Reading substitutions in a minibinder for a TonB-dependent receptor plug domain

The target is a TonB-dependent receptor plug domain-containing protein from Portibacter lacus.

Target sequence: MNPEPSVDLVGHLRKFSGVRINGQGRSAQVFIRSQNKGESKVAFFVDGKQMYSFADTYVLVSGTKLEYIEVLKDPGDVAFYGVRGSEGVINIKTR

Starting 90-residue minibinder: SRRELERERRNARELIASLEEARRQDPGFAGPIVPLPGREIRRLAERARELGVPVPTREELARMEELSDEELFRRNREMLERLLRKLEAQ

In silico complex, binder last:
């Protein structure tokens, strides 16, 4: 049996225009275009619930199949997520 | 269309309800609950712009980090309620 090579969440996110990632695995920092070298301010949602951190998101997603990943970076769109001070939202739906 | 408008109304109501539920869970809460796909969020945001409902700029959104939990809730609820009233008036 030959399992398919898996692409982790970081690998998936690198495919999106305007997403920059420093580091790898659960310790990676994810930025959306306007972010400099400070702390990441991207909000992550999995199945409608905001995650505490990218690390929590990474771990949760690692054992699941993903239906879709959406990146929202227009502040008008981001505002509808009700998040505090976010520069962008990454919305993940699992199967 | 009338079907799309009713879906937008329903989605706005659902977001308001989700915001109110998140408020009740404030201690230890990881963040709001948003039970809609991003496509539906984008649709509501576009309708808000079309209907003249103010949405935050990038700078305003960043400054929301400084708001108390009560002020953040109030602003988010007001925006959504204003959008719903506009949608209902269509």
């Amino acid at each position: 049996m030959n399992p398919e090579p898996s692409v982790d969440l970081v690998g998936h996110l690198r495919k999106f225009s305007g997403v920059r990632i420093n580091g790898q695995g659960r310790s990676a920092q994810v930025f959306i275009r306007s972010q400099n070298k400070g702390e990441s301010k991207v909000a992550f949602f999995v199945d409608g619930k905001q995650m505490y951190s990218f690390a929590d998101t990474y771990v949760l997603v690692s054992g699941t199949k993903l239906e879709y990943i959406e990146v929202l970076k227009d502040p008008g769109d981001v505002a509808f997520y009700g998040v505090r001070g976010s520069e962008g939202v990454i919305n993940i739906k699992t199967r | 269309s009338r079907r799309e408008l009713e879906r937008e109304r329903r989605n706005a109501r659902e977001l308001i309800a989700s915001l109110e539920e998140a408020r009740r869970q404030d201690p230890g809460f990881a963040g709001p609950i948003v039970p809609l796909p991003g496509r539906e969020i984008r649709r509501l945001a576009e309708r808000a712009r079309e209907l003249g409902v103010p949405v935050p700029t990038r700078e305003e959104l960043a400054r929301m980090e400084e708001l108390s939990d009560e002020e953040l809730f109030r602003r988010n609820r007001e925006m959504l309620e204003r959008l719903l009233r506009k949608l209902e008036a269509q």

The site spans the target's short helices and loops from Asp74 to Ser86, a loop around Gly48, and strand residues including Phe45, Glu70 and Leu72.

Every structure and verdict here is computed, and no affinity has been measured. Each candidate is built on and compared with the baseline, the best design so far. Residues belong to the binder unless marked as the target's.

1. Q: In helix 2, Arg39 grazes target Glu70, and Ile41 packs against target Phe80 and Tyr81. Should I expect Arg39Tyr/Ile41Val to boost binding? A: Yes, a boost is predicted, and this becomes the baseline. Tyr39 still only grazes, while Val41 sits against target Leu72 and Tyr81. Arg49 loses its salt bridge to target Asp77, so the contacts leave the gain unexplained.

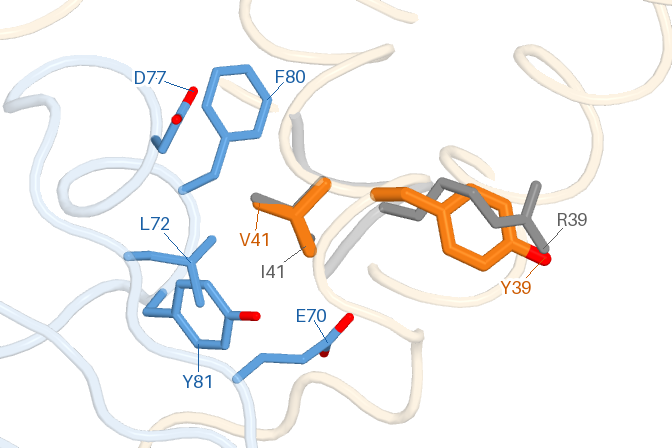
Arg39Tyr/Ile41Val near target Glu70, Phe80 and Tyr81, with old side chains gray, new ones orange and target residues blue. These views use one predicted model apiece and draw its polar contacts as dashes; the text follows the consensus of the predictions, so the two can differ.

2. Q: In helix 3, Arg58 rests on target Pro75 near the like-charged target Arg33; Glu60 has no steady partner. Could Arg58Pro/Glu60Asp strengthen predicted binding? A: No, it is predicted to reduce binding. Pro58 keeps that packing and Asp60 stays free, but Val34, Val55 and Leu61 each lose a contact, perhaps outweighing the relieved repulsion.

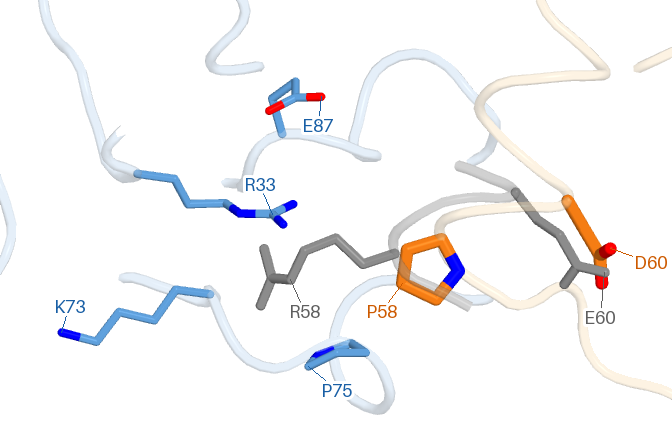
Arg58Pro/Glu60Asp with target Arg33 and Pro75.

3. Q: Loop residue Pro32 packs on target Phe45 and Gln50, Ile33 brushes target Gly48, Arg42 touches target Asp77, and Asp69 salt-bridges target Arg84. Would Pro32Asp/Ile33Gln/Arg42Glu/Asp69Phe hurt binding? A: Yes, it's predicted to hurt badly. Asp32 gains hydrogen bonds to target Gln50, but Glu42 puts acid beside acid and Phe69 forfeits the salt bridge. These charge changes plausibly dominate.

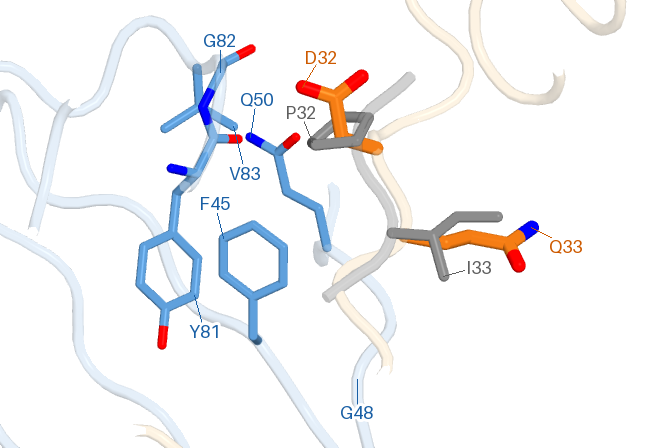
Pro32Asp/Ile33Gln with target Phe45, Gly48 and Gln50.

4. Q: Val34 pairs backbones with target Gly48 and packs on target Phe45 and Tyr81. Glu65, in another loop, salt-bridges target Lys41 and contacts target Arg84. Is Val34Glu/Glu65Lys deleterious to binding? A: Yes, severely so in the prediction, which yields no reliable complex. An acid against aromatic rings and a lysine among positive charges both look unfavorable.

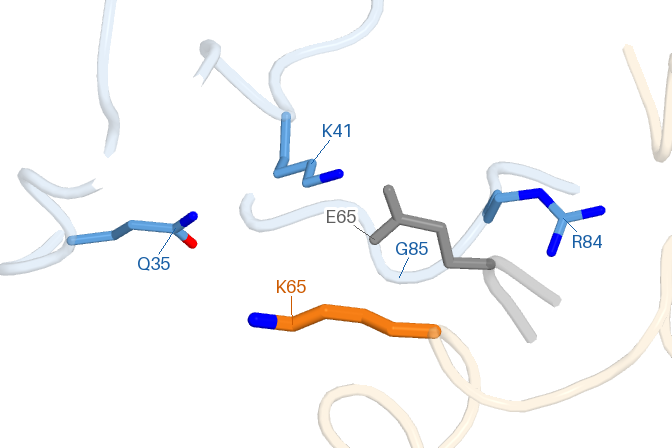
Glu65Lys with target Lys41 and Arg84.

5. Q: Pro32, Arg58 and Glu65 sit as just described, and Leu67's backbone hydrogen-bonds to target Arg84. Should I expect Pro32Asp/Arg58Phe/Glu65Pro/Leu67Val to boost binding? A: No, expect a steep decline, with no trustworthy placement. Proline at 65 cannot form a salt bridge and may distort the loop, though any of the four could contribute.

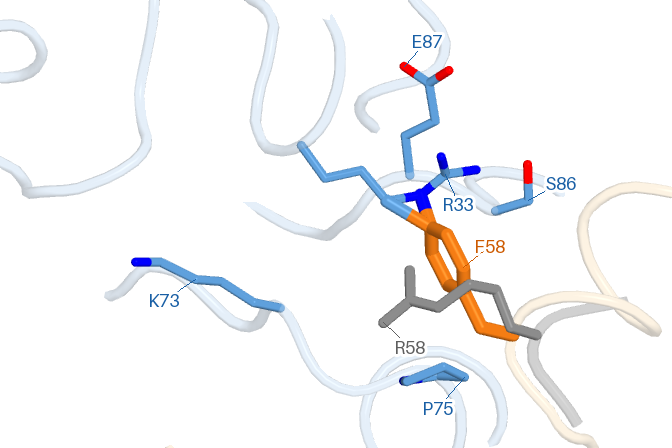
Arg58Phe with target Arg33 and Pro75.

6. Q: Glu65 engages target Lys41 and Arg84, while Leu72 in helix 4 covers target Gly82, Val83 and Arg84. Could Glu65Ser/Leu72Ala improve modelled binding? A: No, it is expected to reduce binding sharply. Ser65 loses the salt bridge and Ala72 reaches only target Arg84. Both side chains seem too short to hold this patch.

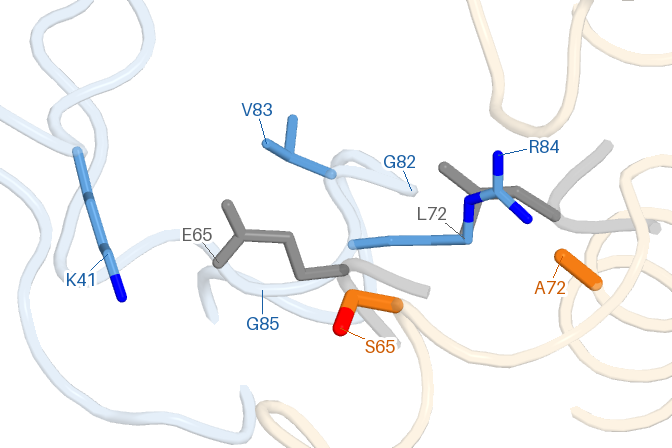
Glu65Ser/Leu72Ala with target Lys41, Val83 and Arg84.

7. Q: Gly38 in helix 2 hydrogen-bonds through its backbone to target Glu70, and Met79 in helix 4 lies on target Phe80. Would Gly38Phe/Met79Val hurt how this binder sticks? A: Yes, it's predicted to hurt greatly, and the docking becomes uncertain. A ring may not fit where glycine approaches so closely, and valine shortens the reach of position 79.

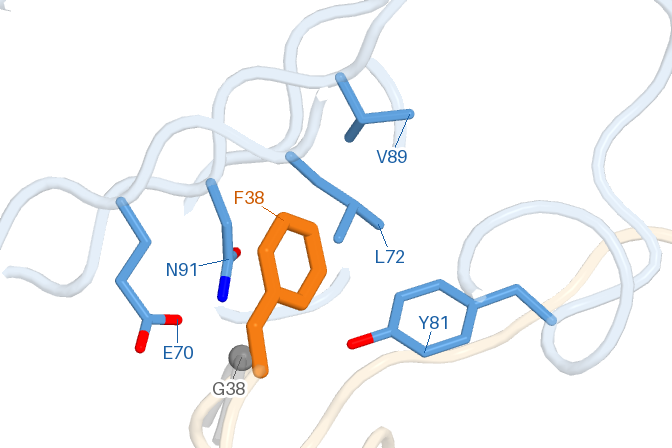
Gly38Phe with target Glu70, Leu72 and Tyr81.

8. Q: Met79 and Leu80 both pack against target Phe80. Is Met79Ile/Leu80Val deleterious? A: Yes, strongly deleterious to predicted binding. Both replacements still touch the ring, so the contacts give no clear reason. Side chains that branch next to the backbone may suit this helix poorly.

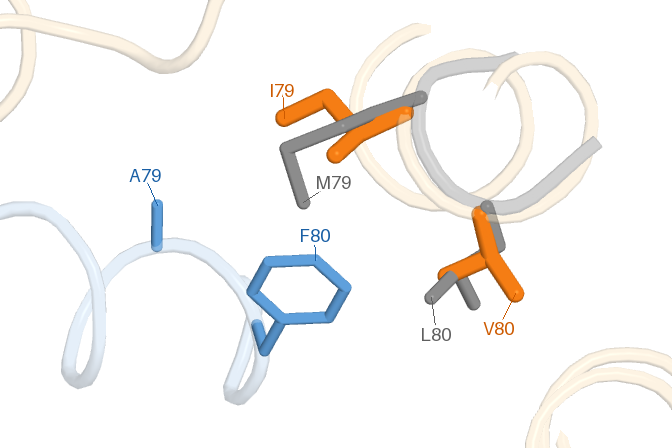
Met79Ile/Leu80Val with target Ala79 and Phe80.

9. Q: Loop residue Val55 touches target Gly76, and Leu72 spans target Gly82 to Arg84. Should I expect Val55Arg/Leu72Ala to boost binding? A: No, expect a large decline. Arg55 gains a salt bridge with target Asp74, but Ala72 hardly reaches target Arg84. Leu72Ala now appears in two poor candidates, suggesting, without isolating it, that leucine's bulk matters.

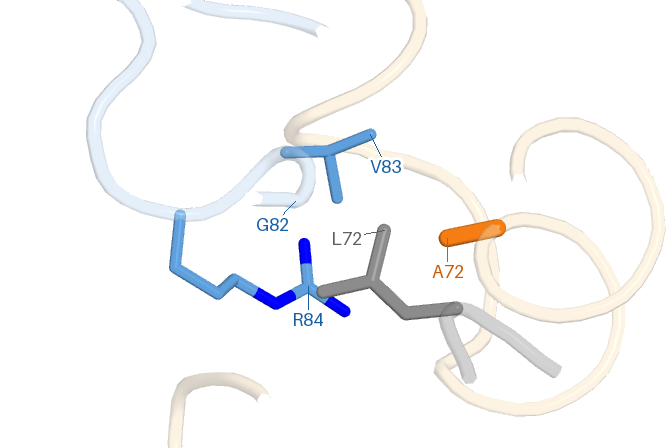
Leu72Ala with target Gly82, Val83 and Arg84.

10. Q: In helix 2, Arg42 touches target Asp77, and Ala45 fits against target Asp77 and Phe80. Could Arg42Tyr/Ala45Leu tighten predicted binding? A: No, it is predicted to weaken binding drastically, leaving no dependable binding mode. Leucine may crowd a snug spot, while tyrosine removes a positive charge beside an acid.

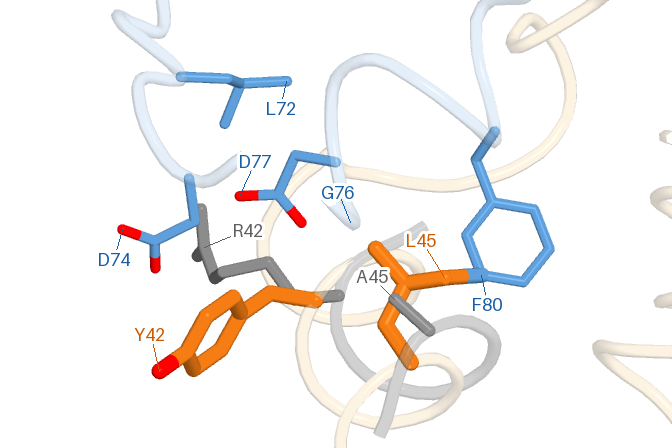
Arg42Tyr/Ala45Leu with target Asp77 and Phe80.

11. Q: Arg42 and Ala45 meet target Asp77, Ala45 and Leu80 meet target Phe80, and Leu67's backbone binds target Arg84. Would Arg42Tyr/Ala45Lys/Leu67Ile/Leu80Gln hurt? A: Yes, it's predicted to hurt a lot. Ile67 keeps the hydrogen bond, but Tyr42 only skims target Asp77. Lys45 touches target Phe80, while Gln80 and Ala48 lose it. Poorer nonpolar cover for that ring is a plausible cause.

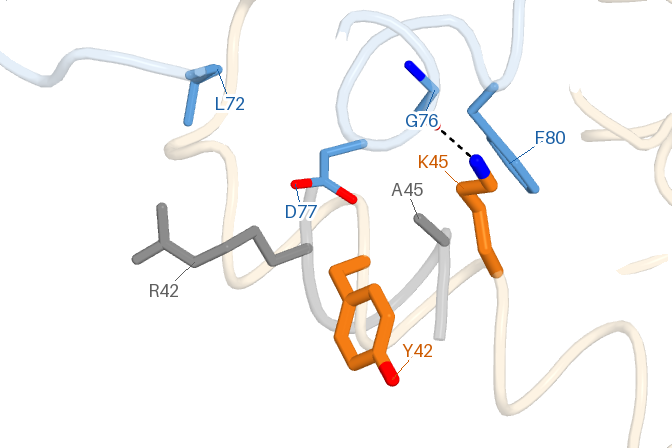
Arg42Tyr/Ala45Lys with target Asp77 and Phe80.

12. Q: Arg42 contacts target Asp77, Thr57 brushes target Pro75, Asp69 pairs with target Arg84, and Leu80 lies on target Phe80. Is Arg42Ile/Thr57Val/Asp69Glu/Leu80Asn deleterious? A: Yes, the modelled loss is large. The binder shifts, and Ile42 and Val57 find no steady partners. Glu69 keeps the salt bridge, so suspicion falls more on the missing arginine and on polar Asn80 against the ring.

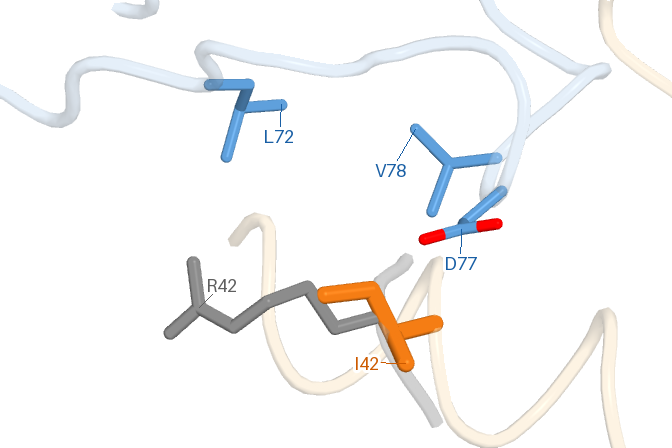
Arg42Ile with target Leu72 and Asp77.

13. Q: Tyr39 grazes target Glu70, and Arg58 lies on target Pro75 near target Arg33. Leu61 packs on target Pro75, Val78 and Ala79, and Met64 skims target Arg84 and Gly85. Should I expect Tyr39Arg/Arg58Pro/Leu61Glu/Met64Gln to boost binding? A: Yes, a boost is expected. This becomes the baseline, with Arg39 restored and Val41 retained. The binder repositions: Pro58 packs on target Gly82, Gly85 and Ser86, Glu61 hydrogen-bonds to target Val83's backbone, and Leu15 reaches target Phe80. Arg39 and Gln64 make no steady contact. Pro58 also appeared in the lower-ranked candidate 2, so the gain probably depends on the combination and its new fit.

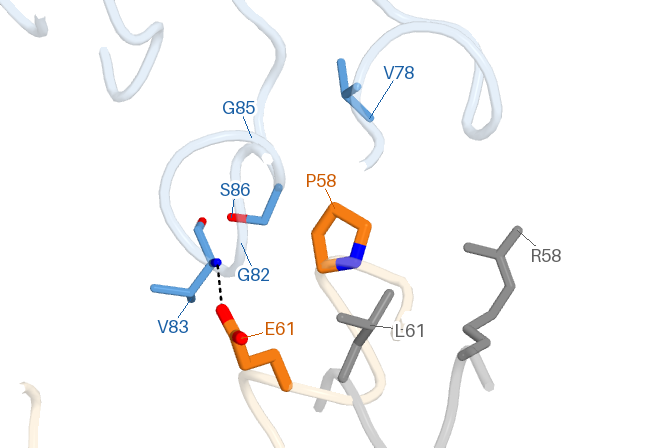
Arg58Pro/Leu61Glu with target Gly82, Val83 and Ser86, the old binder laid onto the new pose.

14. Q: Val34, Val41 and Met79 now all touch target Phe80. Val34 also meets target Gly48 and Tyr81, Val41 meets target Asp77 and Ala79, and Leu36 grazes target Tyr68. Could Val34Ala/Leu36Phe/Val41Ala/Met79Phe boost computed binding? A: No, it is predicted to cut binding severely, and no convincing complex forms. Trimming both valines may open gaps that the added rings cannot fill.

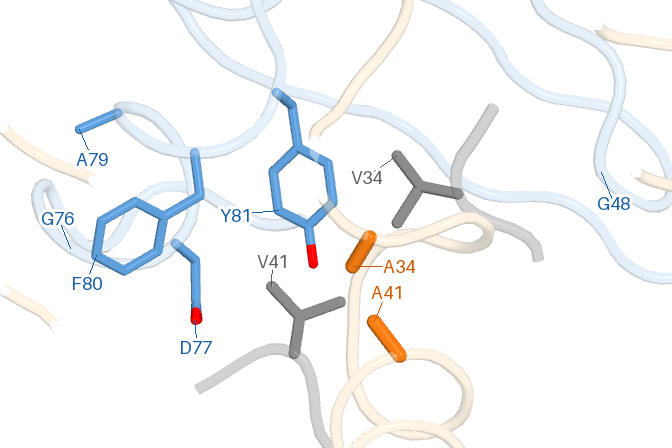
Val34Ala/Val41Ala with target Phe80 and Tyr81.

15. Q: Pro32 packs on target Phe45, Tyr81 and Arg84, while Glu61 touches target Gly82 and bonds to target Val83's backbone. Would Pro32Ile/Glu61His hurt? A: Yes, it's predicted to hurt considerably. The binder moves, Ile32 meets target Tyr81 and Gly82, and His61 finds several new partners, including target Ser86's backbone. Leu15 and Val34 leave target Phe80, however, which may cost more than histidine gains.

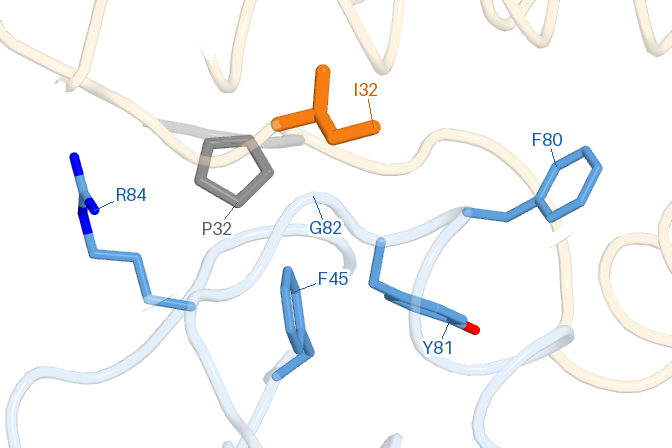
Pro32Ile with target Phe45, Tyr81 and Arg84.

16. Q: Leu44 and Ala45 pack on target Phe80, while Pro58 and Glu61 hold the target's Gly82 to Ser86 segment. Is Leu44Val/Ala45Leu/Pro58Val/Glu61Ala deleterious? A: Yes, it is predicted to be highly deleterious, with no credible arrangement. Alanine cannot make a side-chain hydrogen bond at 61, and Leu45 may again be too bulky.

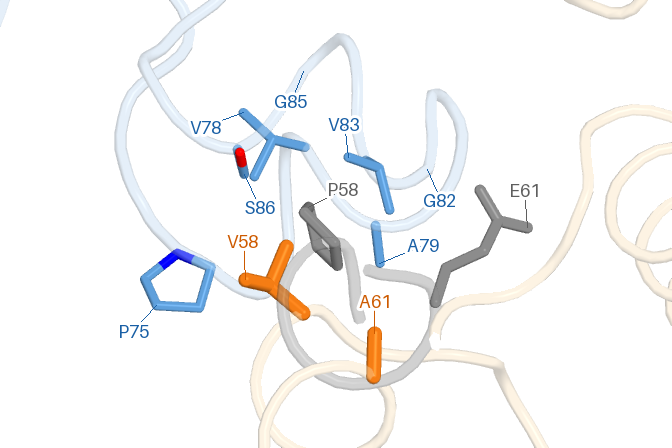
Pro58Val/Glu61Ala with target Gly82, Val83 and Ser86.

17. Q: Ile33 and Ala62 lightly touch target Gly48 and Val83, respectively. Val41 packs on target Asp77, Ala79 and Phe80, and Met79 shares that ring. Should I expect Ile33Tyr/Val41Pro/Ala62Ile/Met79Phe to boost binding? A: No, expect a major decline, with the binder's position unresolved. Proline may disrupt helix 2, and Phe79 could crowd the ring.

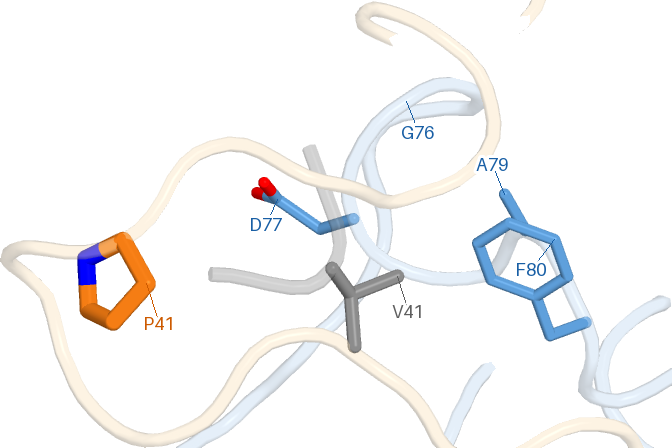
Val41Pro with target Asp77 and Phe80, the variant laid onto the earlier design's pose.

The best design is candidate 13, which differs from the start by Ile41Val/Arg58Pro/Leu61Glu/Met64Gln. Its interface is confidently modelled, and its predicted binding is far better than the start's.

Final sequence: SRRELERERRNARELIASLEEARRQDPGFAGPIVPLPGREVRRLAERARELGVPVPTPEEEARQEELSDEELFRRNREMLERLLRKLEAQ

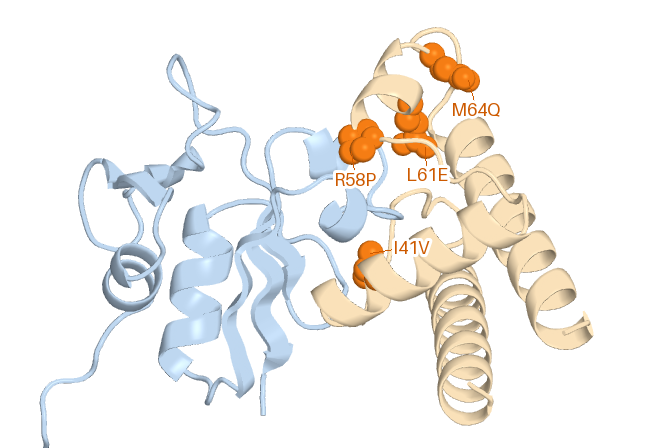
The final complex, with the target pale blue, the binder pale orange and side chains that differ from the start as orange spheres.

The predictions favor a nonpolar cradle for target Phe80, built from Leu15, Val34, Val41, Leu44, Ala45, Val55, Met79 and Leu80. Around it, they favor Pro32 against target Phe45 and Tyr81, backbone hydrogen bonds from Val34 and Gly38 to target Gly48 and Glu70, and positive Arg42 bridging target Asp74 and Asp77. Pro58 and Glu61 together suit the target's glycine-rich Gly82 to Ser86 segment.

They disfavor bulk at 38 or 45, polar residues at 34 or 80, and replacing Arg42 or Met79. In the earlier pose, they also disfavor shrinking Leu72 or removing the acids at 65 and 69 near target Arg84. Every substitution was tested alongside others, so these preferences are inferences from combinations.